User: The target is L-rhamnose mutarotase from Actinomycetes.

Target sequence: MTRVCFVSRVRPDRLDEYRARHAAVWPEMLEALRDTGWRDYALYLSPDGLLVGHLETDDYAAAQEAMTRTAVNPRWQAEMAEFFVADGNPDEGFQVLDEVFHLEDQLRAAGLPTEPATSAPGRTTATPGRATAAPGRTAATSGRAAATPDPADGAPDDAAPRPTTTDPARLEDLA

Starting minibinder: NRGPRKFTEKQRLMIIFYMIQMLNAARRGFSEETVERFRQFLEEFLSPEDAEIIIERLKEMIRRR

A model of the two together, with the target as the first chain:
Amino acid sequence: MTRVCFVSRVRPDRLDEYRARHAAVWPEMLEALRDTGWRDYALYLSPDGLLVGHLETDDYAAAQEAMTRTAVNPRWQAEMAEFFVADGNPDEGFQVLDEVFHLEDQLRAAGLPTEPATSAPGRTTATPGRATAAPGRTAATSGRAAATPDPADGAPDDAAPRPTTTDPARLEDLA
Amino acid sequence: NRGPRKFTEKQRLMIIFYMIQMLNAARRGFSEETVERFRQFLEEFLSPEDAEIIIERLKEMIRRR
Repeated sequence: MTRVCFVSRVRPDRLDEYRARHAAVWPEMLEALRDTGWRDYALYLSPDGLLVGHLETDDYAAAQEAMTRTAVNPRWQAEMAEFFVADGNPDEGFQVLDEVFHLEDQLRAAGLPTEPATSAPGRTTATPGRATAAPGRTAATSGRAAATPDPADGAPDDAAPRPTTTDPARLEDLA
Repeated sequence: NRGPRKFTEKQRLMIIFYMIQMLNAARRGFSEETVERFRQFLEEFLSPEDAEIIIERLKEMIRRR
């Protein structure tokens, strides 16, 4: 189990539409995310268009690649493209961020209980299997922002379909 | 690598956005199924020849990583 946090930017003039499109995501897209390994996946959007995604997965690269094989993905990508136009700002797409702190991991590493000390008396461990979770290793890269999230569910796509993929974003430069 | 220049703006955005997703997902290349879905998507509005040009460009971008 690996935690992933990424950031991107939604066009500031389309924020309300972006919110509306995510209020009831297509059931087929929800199933694709579930089935390709995106667990506890959430998207957060600031008033200025900063988009933050967080998820848990067993293998982020595999989850990303599996999403590209789903039947719904092309349609979802087509629906989301308009929110992430880099008109004259060709920059940096998705960045996976380093995890710098995880409370429960550090409690376990310190040999401390993860249950609140103010819990009711019933101190029986009704909680099943609180074994140490995967370590809170900093994000997938050592401070390198090279890894980019999968644009599934628009959120990763919100990483700025920067027309600039290290190369000219213009289509006349593609192919 | 002569590219076509006959995309509408909407088509251009959709192609670029899809390619970015694929580039972000690629670590060691793609399955045949992934490439085939992209080809089918492209061929809905491009000739097979033009679709292949874009696919070759994508594969080249992956090799440079």

Reply: All structures and outcomes here are computed predictions, with no experimental confirmation.

User: What does I20→R do in the binder's first helix?

Reply: It is predicted to be helpful and becomes the template. The starting binder has no reliable placement, whereas R20 forms a salt bridge with target D87, hydrogen-bonds to the backbone of V85, N89 and E92, and rests against P90. A long, positive side chain plausibly suits this acidic loop.

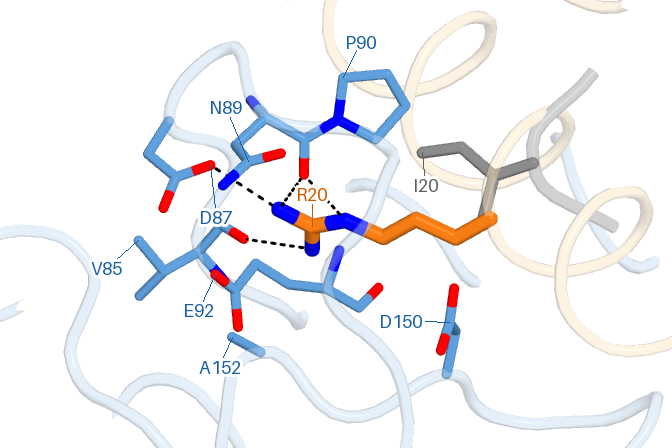
I20→R near target V85, D87, N89, P90 and E92, with the old side chain gray, the new one orange and target residues blue. Here and below, any dashes link polar atoms that lie close in one sampled model; the text follows the consensus of the predictions, so the two can differ.

User: And R37→A, in the second helix?

Reply: It ranks lower, so R37 stays. Arginine lies along target R69, T70 and A71 and hydrogen-bonds to the R69 backbone. Alanine lacks that reach and donor group, which may explain why the mutant's placement is uncertain.

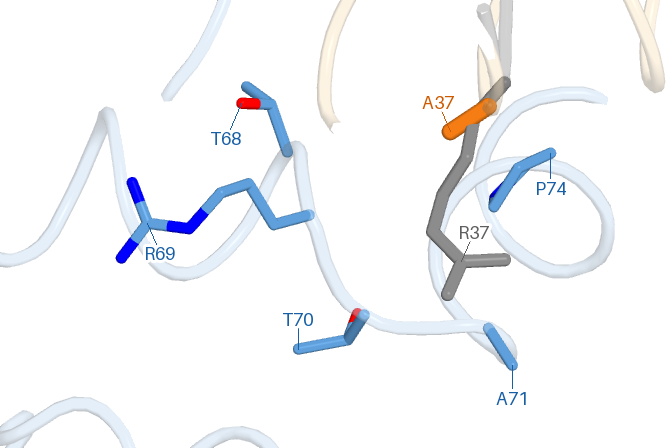
R37→A beside target R69, T70 and A71.

User: What about F17→Y, in the first helix?

Reply: This is a predicted loss. F17 sits against target Q77, M80, A81 and F84, while the tyrosine mutant finds no convincing arrangement. The largely nonpolar patch may accommodate a hydroxyl poorly.

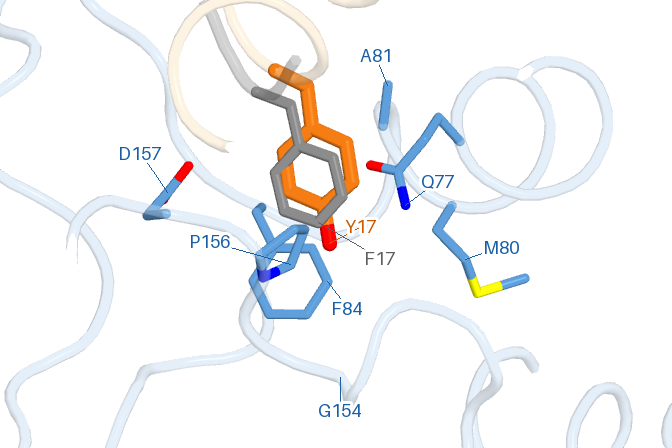
F17→Y with target Q77, M80, A81 and F84.

User: How does T34→S fare in the second helix?

Reply: It ranks higher and joins the template. Serine still touches target T68 but loses threonine's hydrogen bond to it. The binder shifts: its F7 meets target L171, M22 meets T68, and R12 pairs with E172, while R20 releases the V85 backbone. The gain may come from this repositioning.

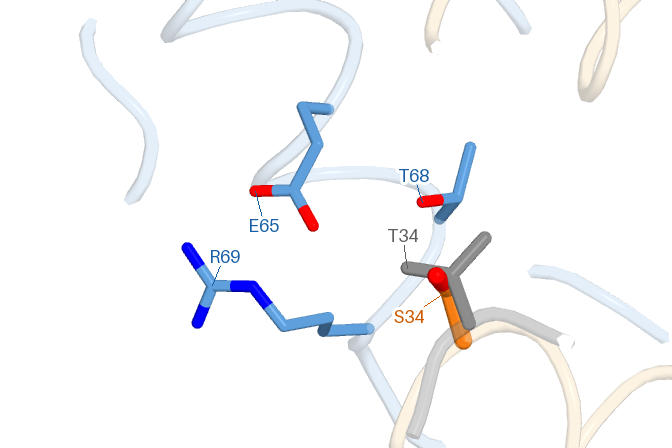
T34→S near target E65, T68 and R69.

User: What happens with Q21→R, in the first helix?

Reply: It is predicted to destabilize the complex greatly. Q21 fits against target T68 and Q77 and hydrogen-bonds to N73; with arginine, the binder cannot be placed reliably. The site probably suits a neutral amide better than a longer, charged group.

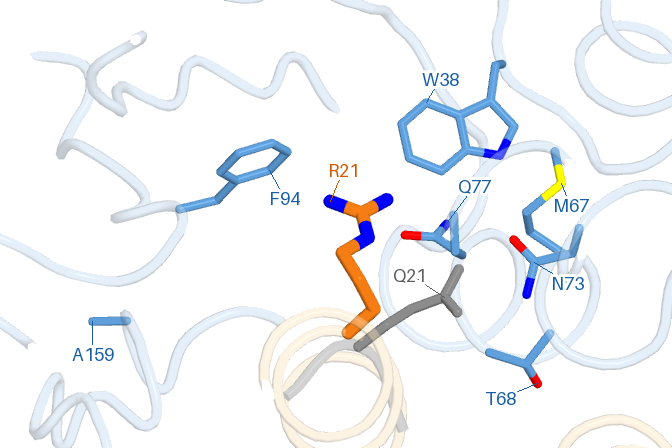
Q21→R among target T68, N73 and Q77.

User: And I53→Q, in the third helix?

Reply: It is predicted to be harmless, but brings no gain, so I53 stays. Isoleucine grazes target L174 and glutamine contacts it more fully, apparently to little effect.

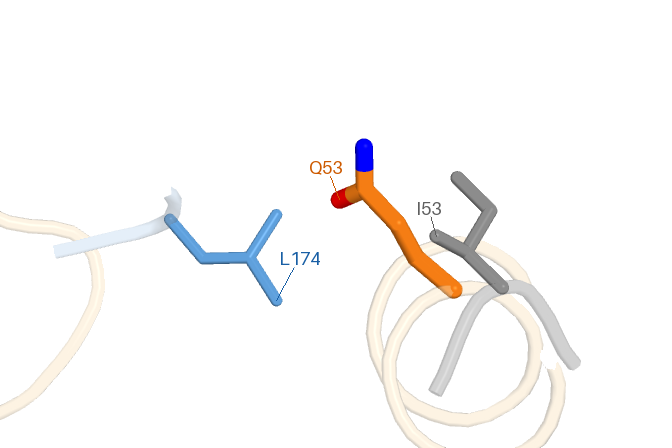
I53→Q beside target L174.

User: What does R5→A do in the N-terminal loop?

Reply: The ranking is about unchanged, and the template keeps R5. Its faint contact with target A175 disappears and the binder shifts. Binder R28 and R65 gain salt bridges to target D59 and D91, while R12 loses its bridge to E172, so the changes may offset one another.

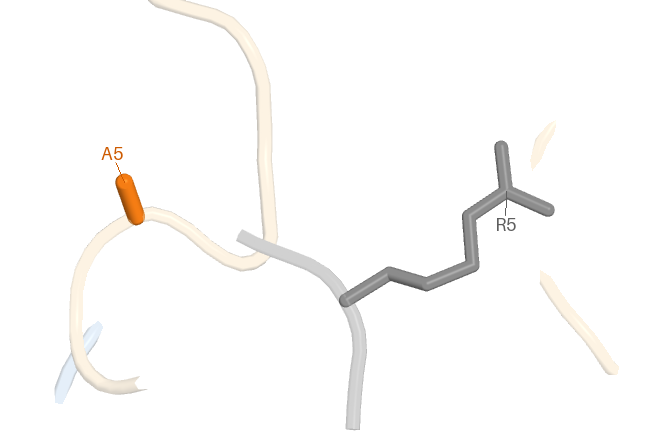
R5→A, with the old binder overlaid on the new pose.

User: How about S31→Y, between the first two helices?

Reply: It ranks far lower. S31 nestles against target R69, and the mutant has no dependable docking position. An aromatic ring may be too bulky for this turn.

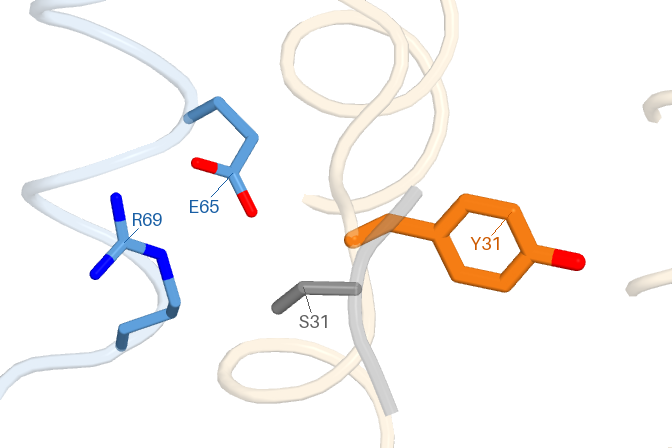
S31→Y overlaid on the earlier pose, near target E65 and R69.

User: And Y18→V, in the first helix?

Reply: The predicted loss is large. Y18 leans on target P74 and Q77, whereas valine leaves the binding arrangement unresolved. It may be too short to cover that surface.

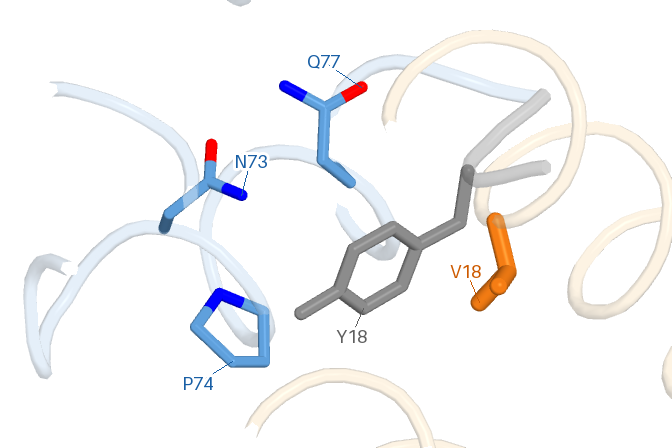
Y18→V overlaid on the earlier pose, with target N73, P74 and Q77.

User: What comes of F7→I + F17→V?

Reply: The modelled interaction gets weaker. In the binder's N-terminal loop, I7 only brushes target L171, where F7 rests firmly. V17 skims Q77 and A152, giving up the ring's contacts with M80, A81 and F84. Reduced packing is a likely cause, though neither substitution can be blamed alone.

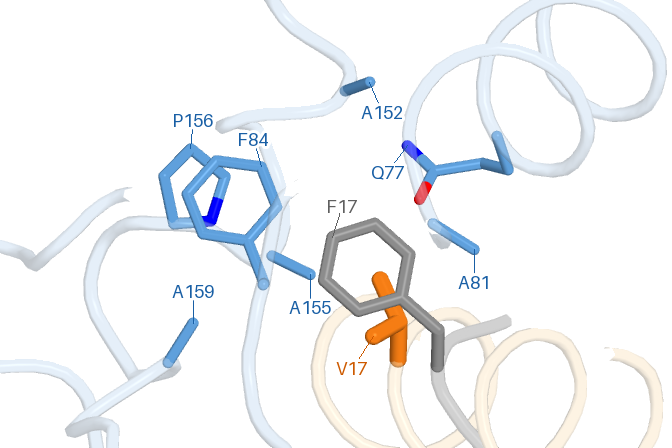
F17→V near target Q77, A81, F84 and A152.

User: What about N1→S, at the binder's tip?

Reply: It is a predicted gain and enters the template. Neither residue holds a steady contact with the target, so local contacts do not explain it. The binder does shift, bringing its R28 against target A61 and into a salt bridge with D59.

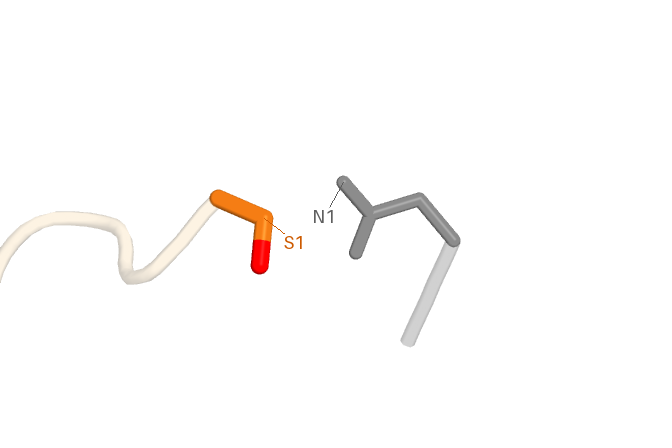
N1→S, with the old binder superimposed on the new pose.

User: How does Y18→I + D50→E fare?

Reply: The pair ranks higher, and both are carried forward. I18 retains the contacts with target P74 and Q77, suggesting that isoleucine reaches far enough where valine may not. Position 50, in the third helix, has no lasting target contact either way. As the binder moves, its R12 hydrogen-bonds to target N89 and the G88 backbone, and L13 meets N89, while F7 leaves L171. The credit cannot be assigned to either substitution.

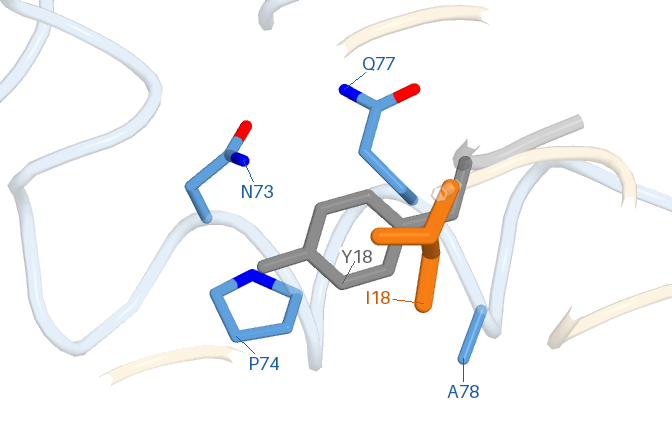
Y18→I beside target P74, Q77 and A78.

User: And I18→T?

Reply: It is predicted to be very harmful. Threonine keeps target P74 but loses Q77, and the shifted binder loses the R12 hydrogen bond and L13 contact with target N89. Together with valine, this suggests that position 18 needs sufficient size and nonpolar surface.

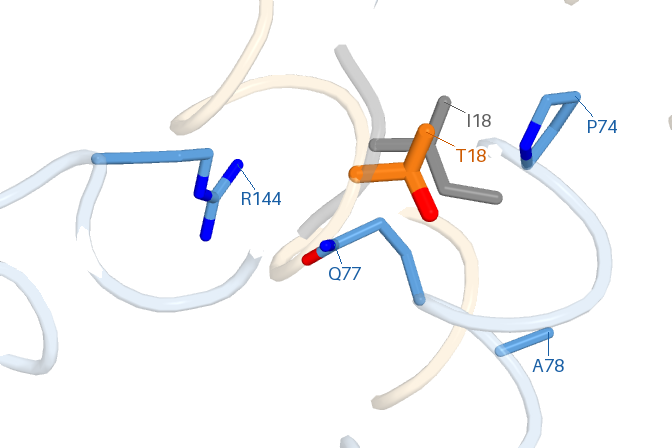
I18→T beside target P74, Q77 and A78.

User: What does F17→Y + F41→W do?

Reply: It ranks far below the template. F17 covers the target patch around M80 and F84, now including P90 and P149, and second-helix F41 lies against target P74, R75 and A78. The double mutant has no trustworthy placement, and this result alone cannot separate the two effects.

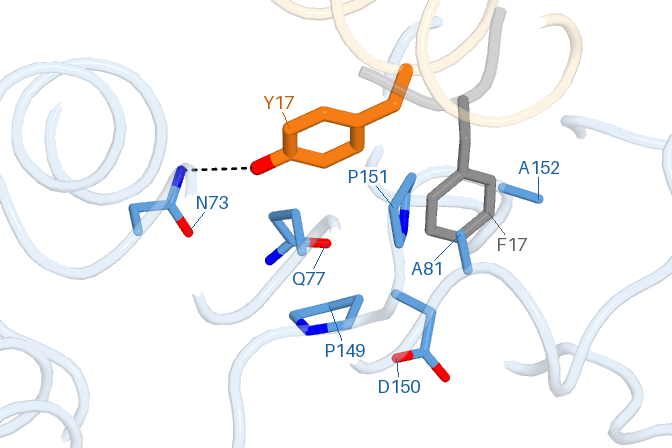
F17→Y in the double mutant, near target Q77, A81 and P149.

User: And F17→Y alone on this template?

Reply: It is again predicted to be harmful. Tyrosine retains target Q77, M80, A81 and F84 but trades P90 and P149 for T148, and binder R20 loses a salt bridge it now makes with target E172. The hydroxyl may force a less favorable seating.

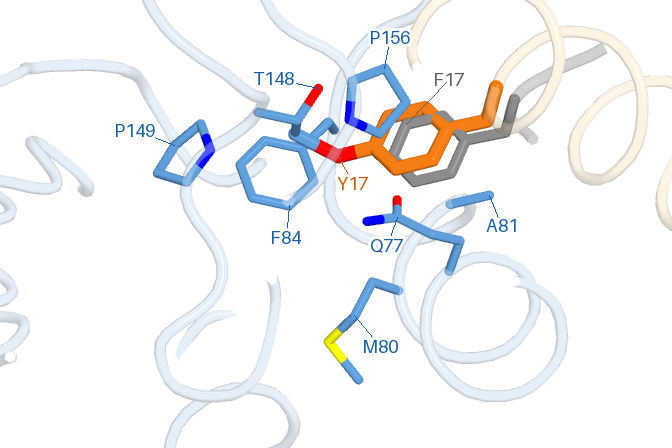
F17→Y with target Q77, M80, A81, F84, T148 and P149.

User: What about F41→W alone?

Reply: The modelled interaction gets much weaker, so this substitution suffices for a large loss. Phenylalanine's fit against target P74, R75 and A78 gives way to an uncertain placement, perhaps because the larger indole crowds that helix.

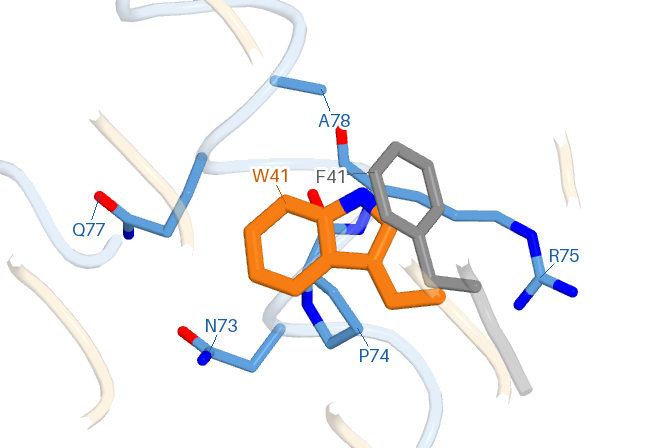
F41→W overlaid on the earlier pose, near target P74, R75 and A78.

User: How does R20→Y fare?

Reply: It is predicted to destabilize the complex. In this template, R20 hydrogen-bonds to the target's P90 backbone and forms salt bridges with E92 and E172. Tyrosine merely rests on P90, and binder R12 loses its hydrogen bonds to target G88 and N89. As with the original isoleucine, bulk seems a poor replacement for charge and hydrogen bonding.

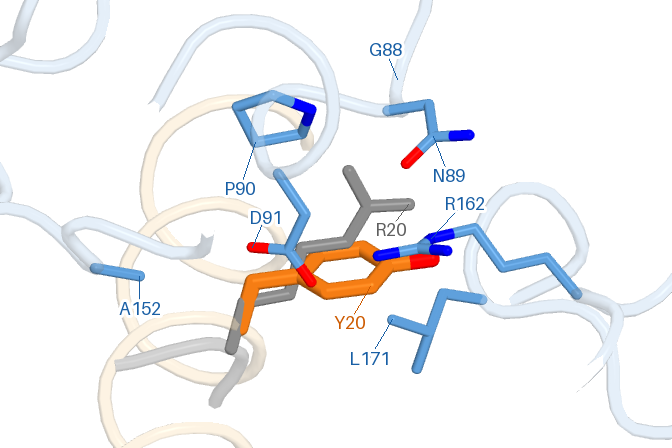
R20→Y near target G88, N89 and P90.

User: Which design ranks highest overall?

Reply: The one carrying N1→S + Y18→I + I20→R + T34→S + D50→E. It ranks far above the start and has a confidently predicted interface.

Its sequence: SRGPRKFTEKQRLMIIFIMRQMLNAARRGFSEESVERFRQFLEEFLSPEEAEIIIERLKEMIRRR

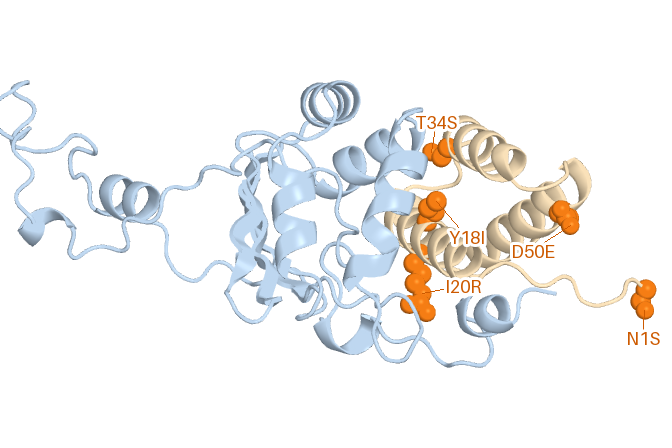
The whole complex, with the target pale blue, the binder pale orange and side chains that differ from the start as orange spheres.

User: What does this target want from a binder?

Reply: The predictions favor a first helix that combines nonpolar packing with polar anchors. That means phenylalanine at 17 against target M80, A81 and F84, and a sufficiently large hydrophobic residue, such as isoleucine, at 18 against P74 and Q77. Around them, binder R20 engages target E92 and E172, Q21 bonds to N73, and R12 to G88 and N89.

In the second helix, they favor serine at 34, which hydrogen-bonds to target T68 in the final model, arginine at 37 for the R69 backbone, and phenylalanine at 41 against P74, R75 and A78.

They disfavor tyrosine at binder positions 17, 20 and 31, short side chains at 18 and 37, arginine at 21 and tryptophan at 41.